# Mutating a minibinder against Hanseniaspora DSS4

The binder covered an exposed strand of Protein DSS4 from Hanseniaspora, together with an aromatic patch on a neighbouring helix and several charged side chains nearby. This surface offered backbone for strand pairing, rings for hydrophobic packing and partners for salt bridges.

Target sequence, possibly a single domain of the protein: MTHVYKCSFEDCFSELITFDTVNNDGKKDITYLNKNFIDKYKLFTHPKGSKETDNVEFLVTASFWEFDNIGVSRSIESLKLEDDTQYTLTFNKAEYLLKAATKYLICGECDKGPLGVIVDVEEINNPENKRQLCLLSAAAVLVN

Starting minibinder, 67 residues: MSVVEKFLKKARENKGKFFFFEIKSKEEYEILEAFADKLDSEGKLKDYQFIAKFPGGILRVLFETLN

Modelled complex:
């Protein structure tokens, strides 16, 4: 099954990325984060997007190169996750601890958002395995 | 010519204006991201943004100054 993620802003509706759940090469996956993650990074929430729940669906990608159309902001001030709240995510059956958000994802056509973040992560129980992942909020976009 | 040298040449040709630089690979992105982040931390950029557009990417830049 193929899901299409679109910019939700009026006069745009640009197709940002597609996710084929059948022909998955391990570059894309689904994870869930507590909605307080949305509040912490002030991510946009579309009124007619995905249902609001305590756990928000995110499309995780290995890099922004997986997108058909996405903008990546300049580096933001480090938004360290130094408060008592810690976030973990699953990507390709591995568990990662989120260390920092470094850049925002925005619509590459209309420049609106933020639709998500690029994060530095390290694998739980294998902390030398460090990488960056892209997190696109399903609550920020239209998914069908 | 390296991707950084090509970028700087185009930047000099567009001094004081926004310009777009085509990124043809993930390797070019990684090199230019590190370079742009360095220039931005040095206060040499007014703005920059990467845009993924299949089958490649675009770096949109405005320089404060280019020496």
């Amino acid at each position: 099954m193929t899901h299409v993620y679109k910019c939700s802003f009026e006069d745009c509706f640009s197709e940002l990325i597609t996710f084929d759940t059948v022909n998955n090469d391990g570059k894309k996956d689904i994870t869930y984060l507590n909605k307080n993650f949305i509040d912490k990074y002030k991510l946009f929430t579309h009124p007619k997007g995905s249902k609001e729940t305590d756990n928000v669906e995110f499309l995780v990608t290995a890099s922004f190169w997986e997108f058909d159309n996405i903008g990546v902001s300049r580096s933001i001030e480090s938004l360290k996750l130094e408060d008592d709240t810690q976030y973990t995510l699953t990507f390709n059956k591995a568990e990662y601890l989120l260390k920092a958000a470094t850049k925002y994802l925005i619509c590459g056509e209309c420049d609106k958002g933020p639709l998500g973040v690029i994060v530095d992560v390290e694998e739980i129980n294998n902390p030398e395995n460090k990488r960056q992942l892209c997190l696109l909020s399903a609550a920020a976009v239209l998914v069908n | 010519m390296s991707v950084v040298e090509k970028f700087l040449k185009k930047a000099r040709e567009n001094k004081g204006k926004f310009f777009f630089f085509e990124i043809k690979s993930k390797e070019e992105y990684e090199i230019l991201e590190a370079f742009a982040d360095k220039l931005d931390s040095e206060g040499k950029l007014k703005d920059y943004q990467f845009i993924a557009k299949f089958p490649g990417g675009i770096l949109r830049v405005l320089f404060e100054t280019l020496n």

Every structure and binding outcome described here was computed, not measured.

In the starting model, the binder's second strand paired with the target, F50 with target V72 and A52 with target I70. The binder's second helix laid Y29 against target F64 and W65 and turned acidic side chains toward target K103 and R74.

Each design was made from the parent, the best design up to that point, and its mutations were kept only if predicted affinity increased. Target residues are labelled as such, and all others belong to the binder.

## Design 1: F50R/I51G

F50R/I51G decreased predicted affinity. In the parent's second strand, F50 paired with target V72, while I51 lightly brushed the target. The variant could not be placed reliably. A charge in place of a ring, next to a flexible glycine, may have unsettled the strand.

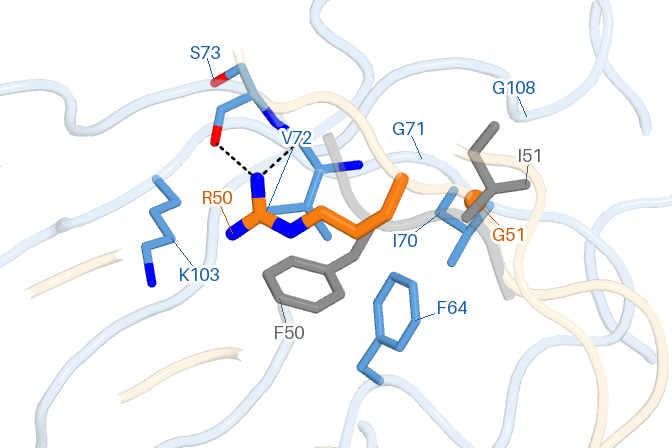
F50R/I51G near target F64, I70 and V72, with old side chains in gray, new ones in orange and target residues in blue. The close-ups each come from a single predicted structure, whose polar contacts are dashed; some don't hold up in repeat predictions, and the text doesn't count them.

## Design 2: D37V/Y48F

Predicted affinity decreased with D37V/Y48F. Helix residue D37 had hydrogen-bonded to target S75 and formed a salt bridge with target K103, and strand residue Y48 had rested on target R74. No dependable pose emerged, so a need for the lost carboxylate or hydroxyl remained an inference.

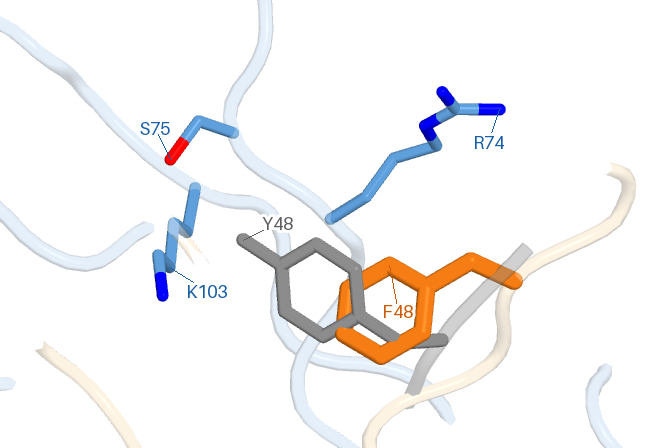
Y48F overlaid on the parent's pose, beside target R74, S75 and K103.

## Design 3: Y29K/D40E/I51Q/G57A

Together, Y29K/D40E/I51Q/G57A decreased predicted affinity and left the binding mode uncertain. Y29 had covered target F64 and W65, and D40 had paired with target R74, whereas I51 and G57 made only glancing contact. Losing a ring at the aromatic patch was one plausible cause.

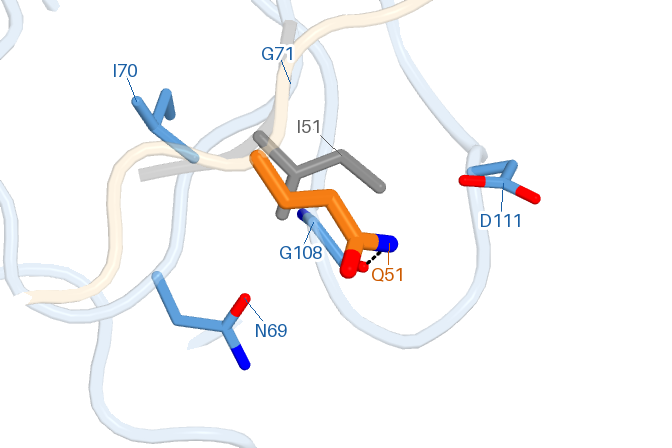
I51Q with target N69, I70, G71 and G108.

## Design 4: Q49S/A52K

Q49S/A52K increased predicted affinity, and this design became the parent. K52 kept alanine's backbone pairing with target I70 and its contact with target F64, but also reached target W65 and F67 and hydrogen-bonded to the latter's backbone. Lysine can lay its methylene groups along rings while its amine finds a carbonyl, which may explain the gain, although it was not tested alone. On the same strand, S49 gave up glutamine's packing against target I106. The bond from D37 to target S75 also disappeared.

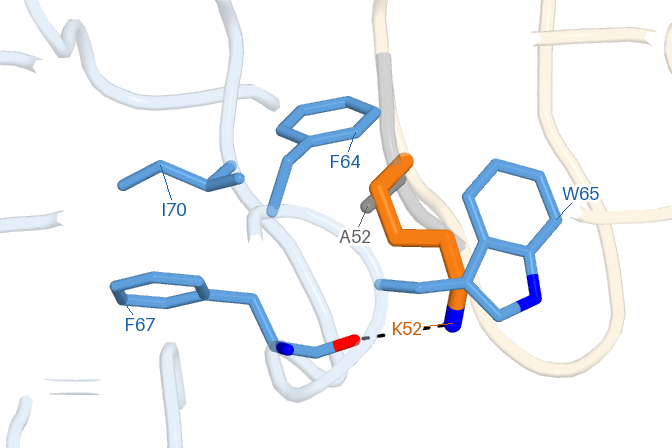
A52K among target F64, W65, F67 and I70.

## Design 5: Y29F/F50K

A large decrease in predicted affinity followed Y29F/F50K. Both original rings had leaned on target F64, and the variant had no trustworthy pose. A charge at position 50 probably suited this hydrophobic patch poorly, though the missing Y29 hydroxyl could also have mattered.

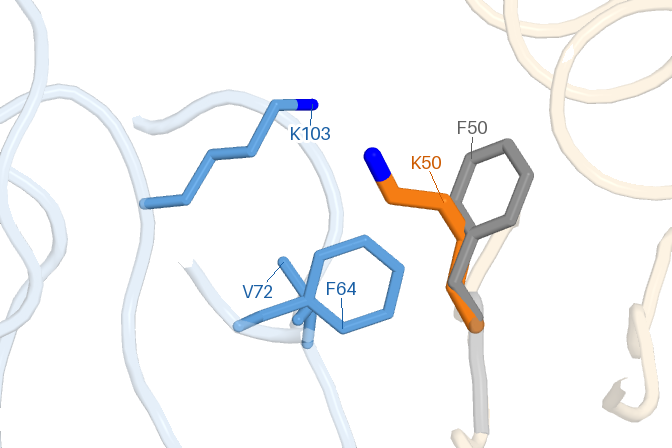
F50K near target F64, V72 and K103.

## Design 6: Y29L/D47Q/I51S/T65S

With Y29L/D47Q/I51S/T65S, predicted affinity decreased. L29 held target W65 but lost target F64, S51 left target G108, and loop residue 65 stayed off the interface. The binder shifted, bringing Q47 to target I106 and D111 and pairing Y48 with target V72. These new contacts apparently did not repay the lost packing or the broken salt bridges from E33 to target K103 and D40 to target R74.

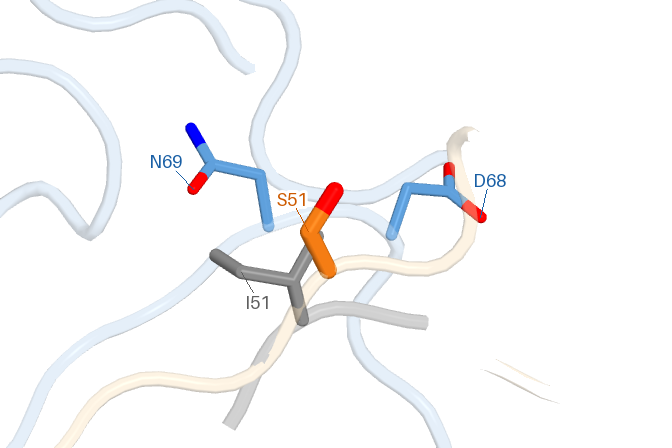
I51S near target D68 and N69, with the parent laid onto the new pose.

## Design 7: S25T/K26E/F54P/L62T

Predicted affinity increased with S25T/K26E/F54P/L62T, and all four mutations were carried forward. In the second helix, E26 stayed against target W65 and added a hydrogen bond to target S63. D37 regained target S75, and K52 bonded to the backbone of target W65. These additions may have outweighed the loop's lost backbone bond to target D68, which P54 only grazed. T25 remained marginal, and T62 made no lasting contact.

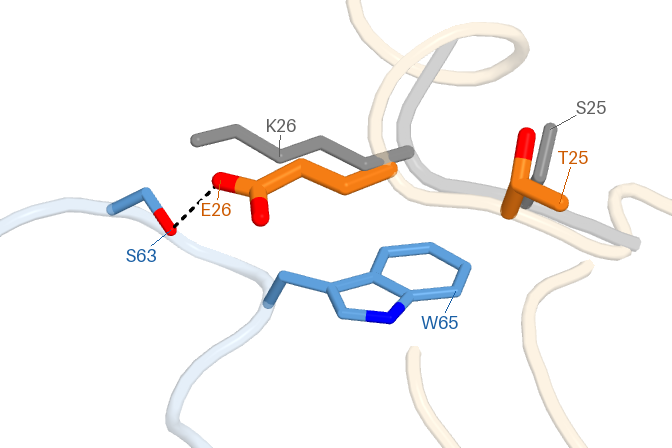
S25T/K26E beside target S63 and W65.

## Design 8: E33L/P54Y

E33L/P54Y left predicted affinity about the same, so the parent stayed. On the helix, L33 replaced the salt bridge to target K103 with packing, while Y54 restored the loop's backbone bond to target D68. Either the effects offset each other or neither mattered much.

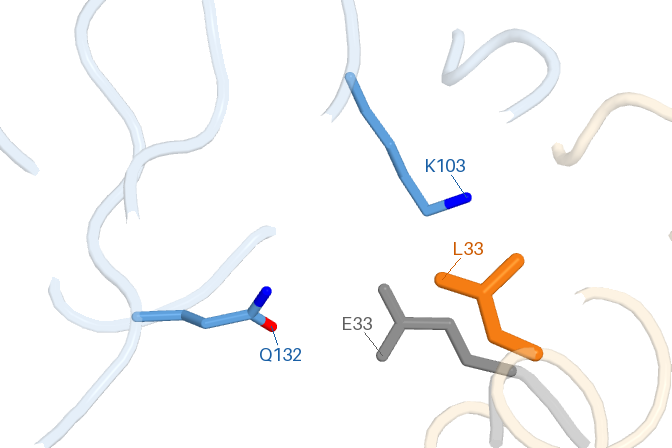
E33L with target K103 and Q132.

## Design 9: E33F/F50L

Predicted affinity was essentially unchanged by E33F/F50L, which was not kept. F33 lay against target V72 and K103 in place of the salt bridge. L50 preserved both the packing against target F64 and the pairing with target V72, suggesting that leucine could do the ring's job.

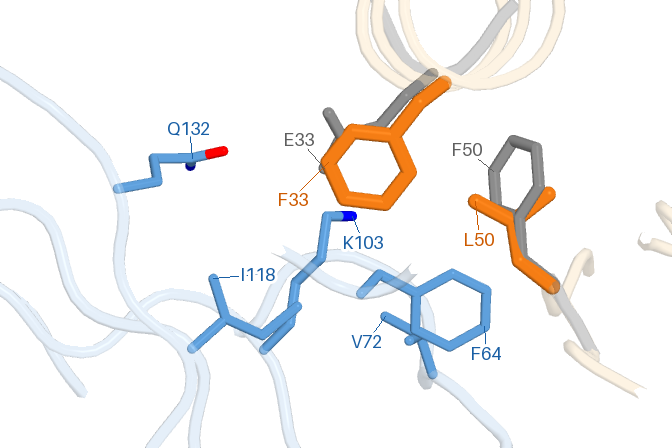
E33F/F50L among target F64, V72 and K103.

## Design 10: Y48D/I51V/K52S/K53S

Y48D/I51V/K52S/K53S decreased predicted affinity sharply, and no reliable complex was found. In the parent, Y48 engaged target R74 and S75, I51 met target G108, K52 lay along the aromatic patch, and K53 paired with target E109. Shortening all four probably stripped too much from the strand and its adjoining loop.

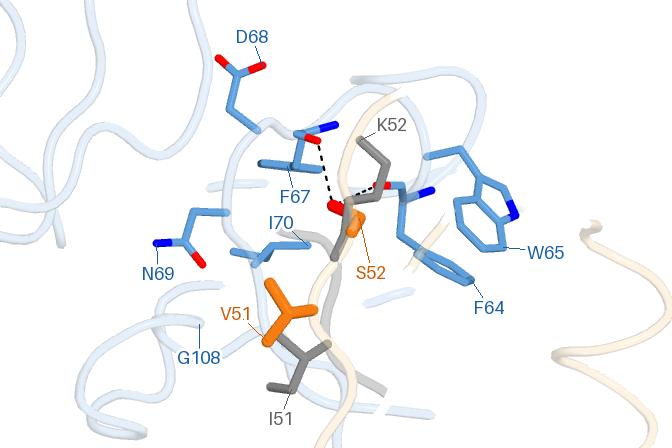
I51V/K52S near target F64, W65, F67 and G108.

## Design 11: D37N/I51S

The pair D37N/I51S decreased predicted affinity. Neutral N37 traded the salt bridge with target K103 for a hydrogen bond and lost target S75, while S51 no longer rested on target G108. Salt bridges from K53 to target E109 and R60 to target D111 also vanished, suggesting a wider loosening.

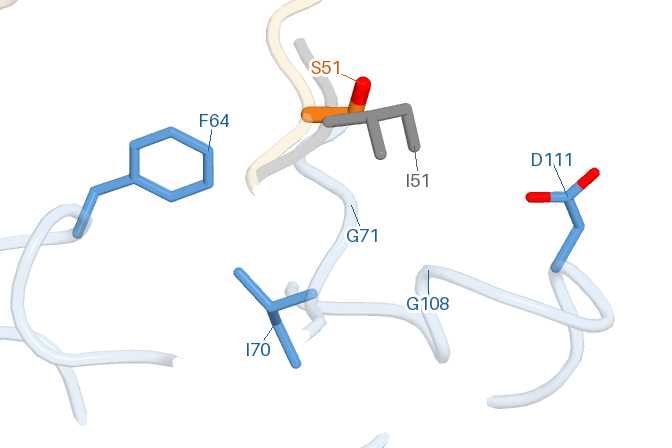
I51S with target F64, I70, G71 and G108.

## Design 12: L45D/K52W

Predicted affinity decreased greatly with L45D/K52W, and the pose became uncertain. Loop residue L45 had scarcely reached target R74, but K52 had bonded to the backbone of target W65 and F67. A rigid indole probably could not follow lysine's path, although the new charge at 45 may have contributed.

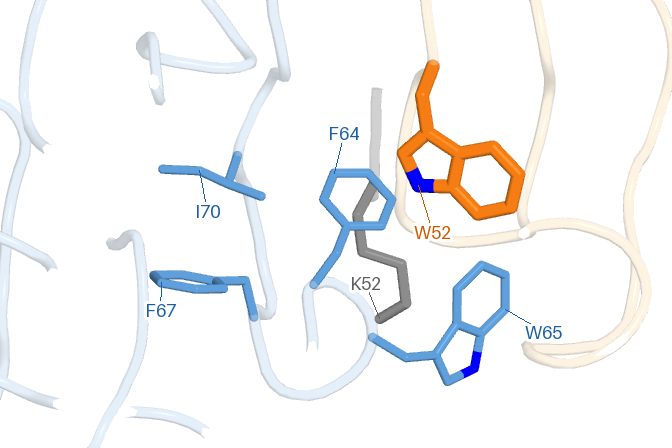
K52W overlaid on the parent's pose, among target F64, W65 and F67.

## Design 13: I23V/E64L

I23V/E64L brought a large increase in predicted affinity and became the parent. The contacts did not explain it well. V23, in the first strand, lost isoleucine's contact with target W65, and binder loop position 64 had no stable contact before or after. Elsewhere, D47 settled against target R74 and F50 against target W65, but E26, D37 and K52 each gave up polar contact. An effect on the binder's own fold was possible.

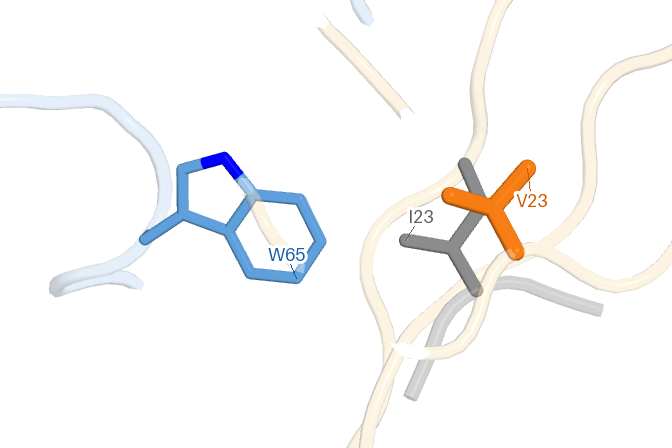
I23V beside target W65.

## Design 14: T25N/Y29F/K46Y/Y48S

T25N/Y29F/K46Y/Y48S decreased predicted affinity steeply. Contacts at 25 and 29 were unchanged, but Y46 lost the backbone bond to target R74. S48 still hydrogen-bonded to that arginine, yet lacked tyrosine's packing and its reach to target K103. Target R74 left D47 for E33 and D37, so a disturbed hold on this arginine may have been responsible.

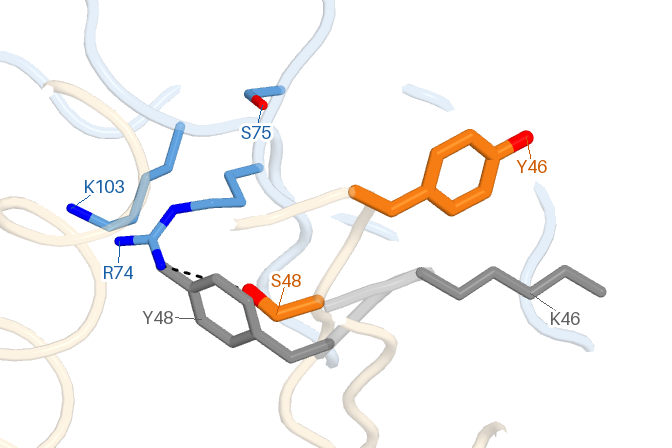
K46Y/Y48S near target R74, S75 and K103.

## Design 15: Y29F/Y48E

For Y29F/Y48E, the decrease in predicted affinity was large. F29 still covered target F64 and W65, and E48 touched target R74 and formed a salt bridge with target K103. Neighbouring D47, however, lost its hold on target R74. The new charge pair apparently could not replace tyrosine, though a cost from Y29F could not be excluded.

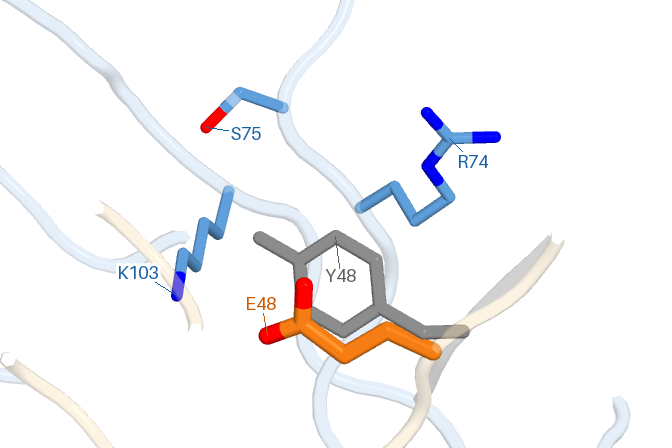
Y48E with target R74, S75 and K103.

## Design 16: Y48M/F50W

Predicted affinity decreased when the strand carried Y48M/F50W. M48 stayed against target R74 but lost the backbone pairing with it and the hydrogen bond to target K103. W50 kept target F64 and V72 but lost target W65, so the larger ring seemed to fit no better.

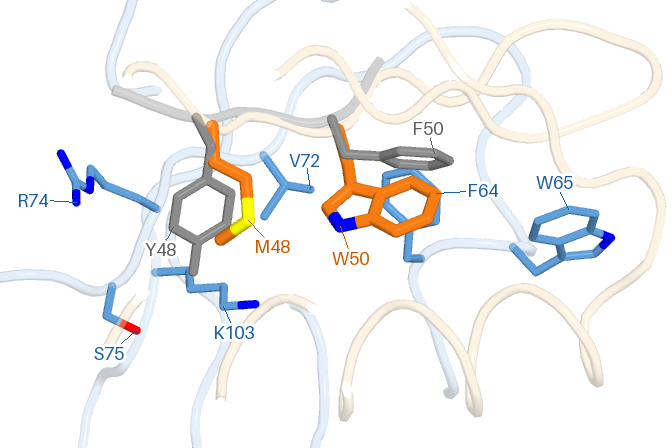
Y48M/F50W among target F64, W65, V72, R74 and K103.

## Design 17: E26Q/Y29R/S49D/R60T

E26Q/Y29R/S49D/R60T greatly decreased predicted affinity, leaving no credible pose. E26 and Y29 had both lain on the aromatic patch, where arginine may have been a poor substitute for a ring. R60T removed the third strand's partner for target D111, and S49D added an acid that might have repelled that same residue.

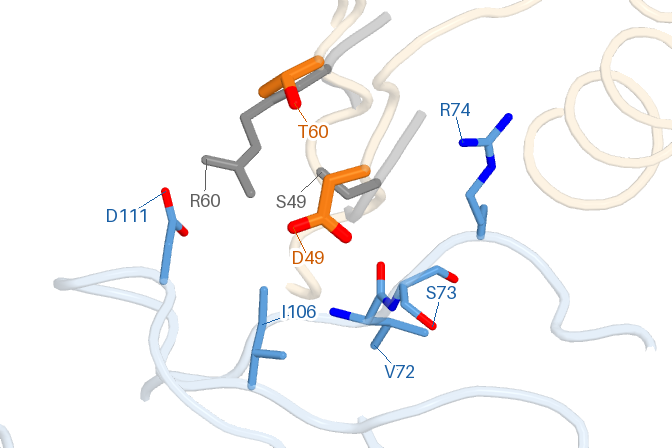
S49D/R60T overlaid on the parent's pose, near target V72, I106 and D111.

## Design 18: L45Y/K52F

A sharp decrease in predicted affinity came with L45Y/K52F, and the binder's placement was unresolved. L45 had been peripheral, whereas K52 had hydrogen-bonded to the backbone of target F67, which a phenylalanine side chain cannot do. As with tryptophan, a ring seemed unsuitable at 52, but both designs also altered L45.

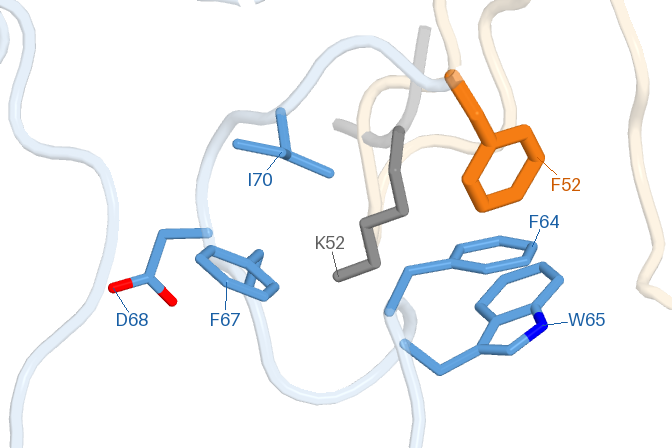
K52F among target F64, W65, F67 and I70.

## Design 19: E26R/D37W/D40E/Y48F

E26R/D37W/D40E/Y48F decreased predicted affinity by a wide margin. R26 kept target W65, and E40 kept the salt bridge to target R74. W37 merely lay against target S75 instead of hydrogen-bonding to it. F48 retained backbone pairing with target R74 but lost the packing there and the bond to target K103. As in design 2, the polar groups at 37 and 48 were plausible losses.

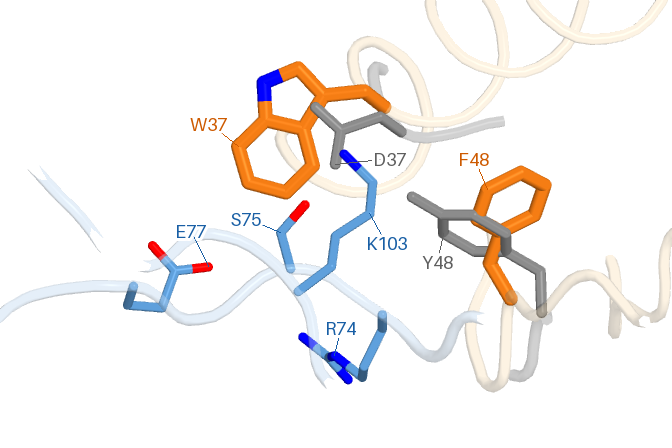
D37W/Y48F near target R74, S75, E77 and K103.

## The final design

Design 13 was the best overall, combining Q49S/A52K, S25T/K26E/F54P/L62T and I23V/E64L. Its predicted affinity was far above that of the start, and its interface was modelled with confidence.

Final sequence: MSVVEKFLKKARENKGKFFFFEVKTEEEYEILEAFADKLDSEGKLKDYSFIKKPPGGILRVTFLTLN

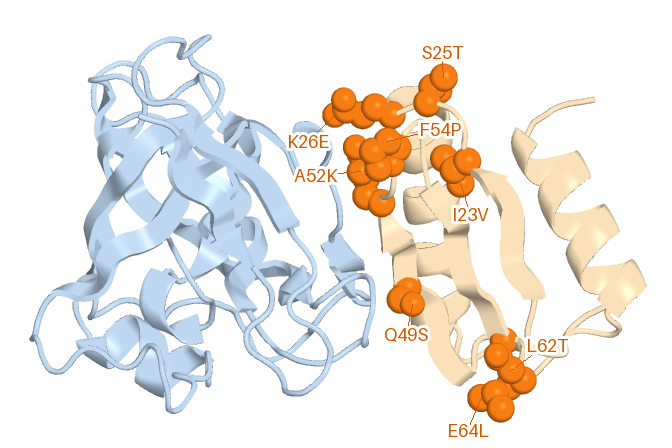
The final complex, with the target in pale blue, the binder in pale orange and side chains that differ from the start as orange spheres.

## What this target wants from a binder

The predictions favored a binder strand whose positions 48, 50 and 52 paired with the backbone of target R74, V72 and I70. Because mutations always came in groups, the side-chain preferences are inferences. Tyrosine suited 48, with a ring for target R74 and a hydroxyl for target K103. Phenylalanine or leucine suited 50, isoleucine suited 51, and lysine at 52 combined packing on the aromatic patch with a hydrogen bond to the backbone of target F67.

Around the strand, the favored models kept Y29 on target F64 and W65, D37 on target S75, acids at 40 and 47 for target R74, and bases at 53 and 60 for target E109 and D111. Positions 33 and 54 tolerated variety. V23 and L64 were favored as a pair, though neither steadily touched the target.

The predictions argued against charge or extra bulk at 50, smaller or polar residues at 51, rings or serine at 52, and replacing Y29, D37 or Y48.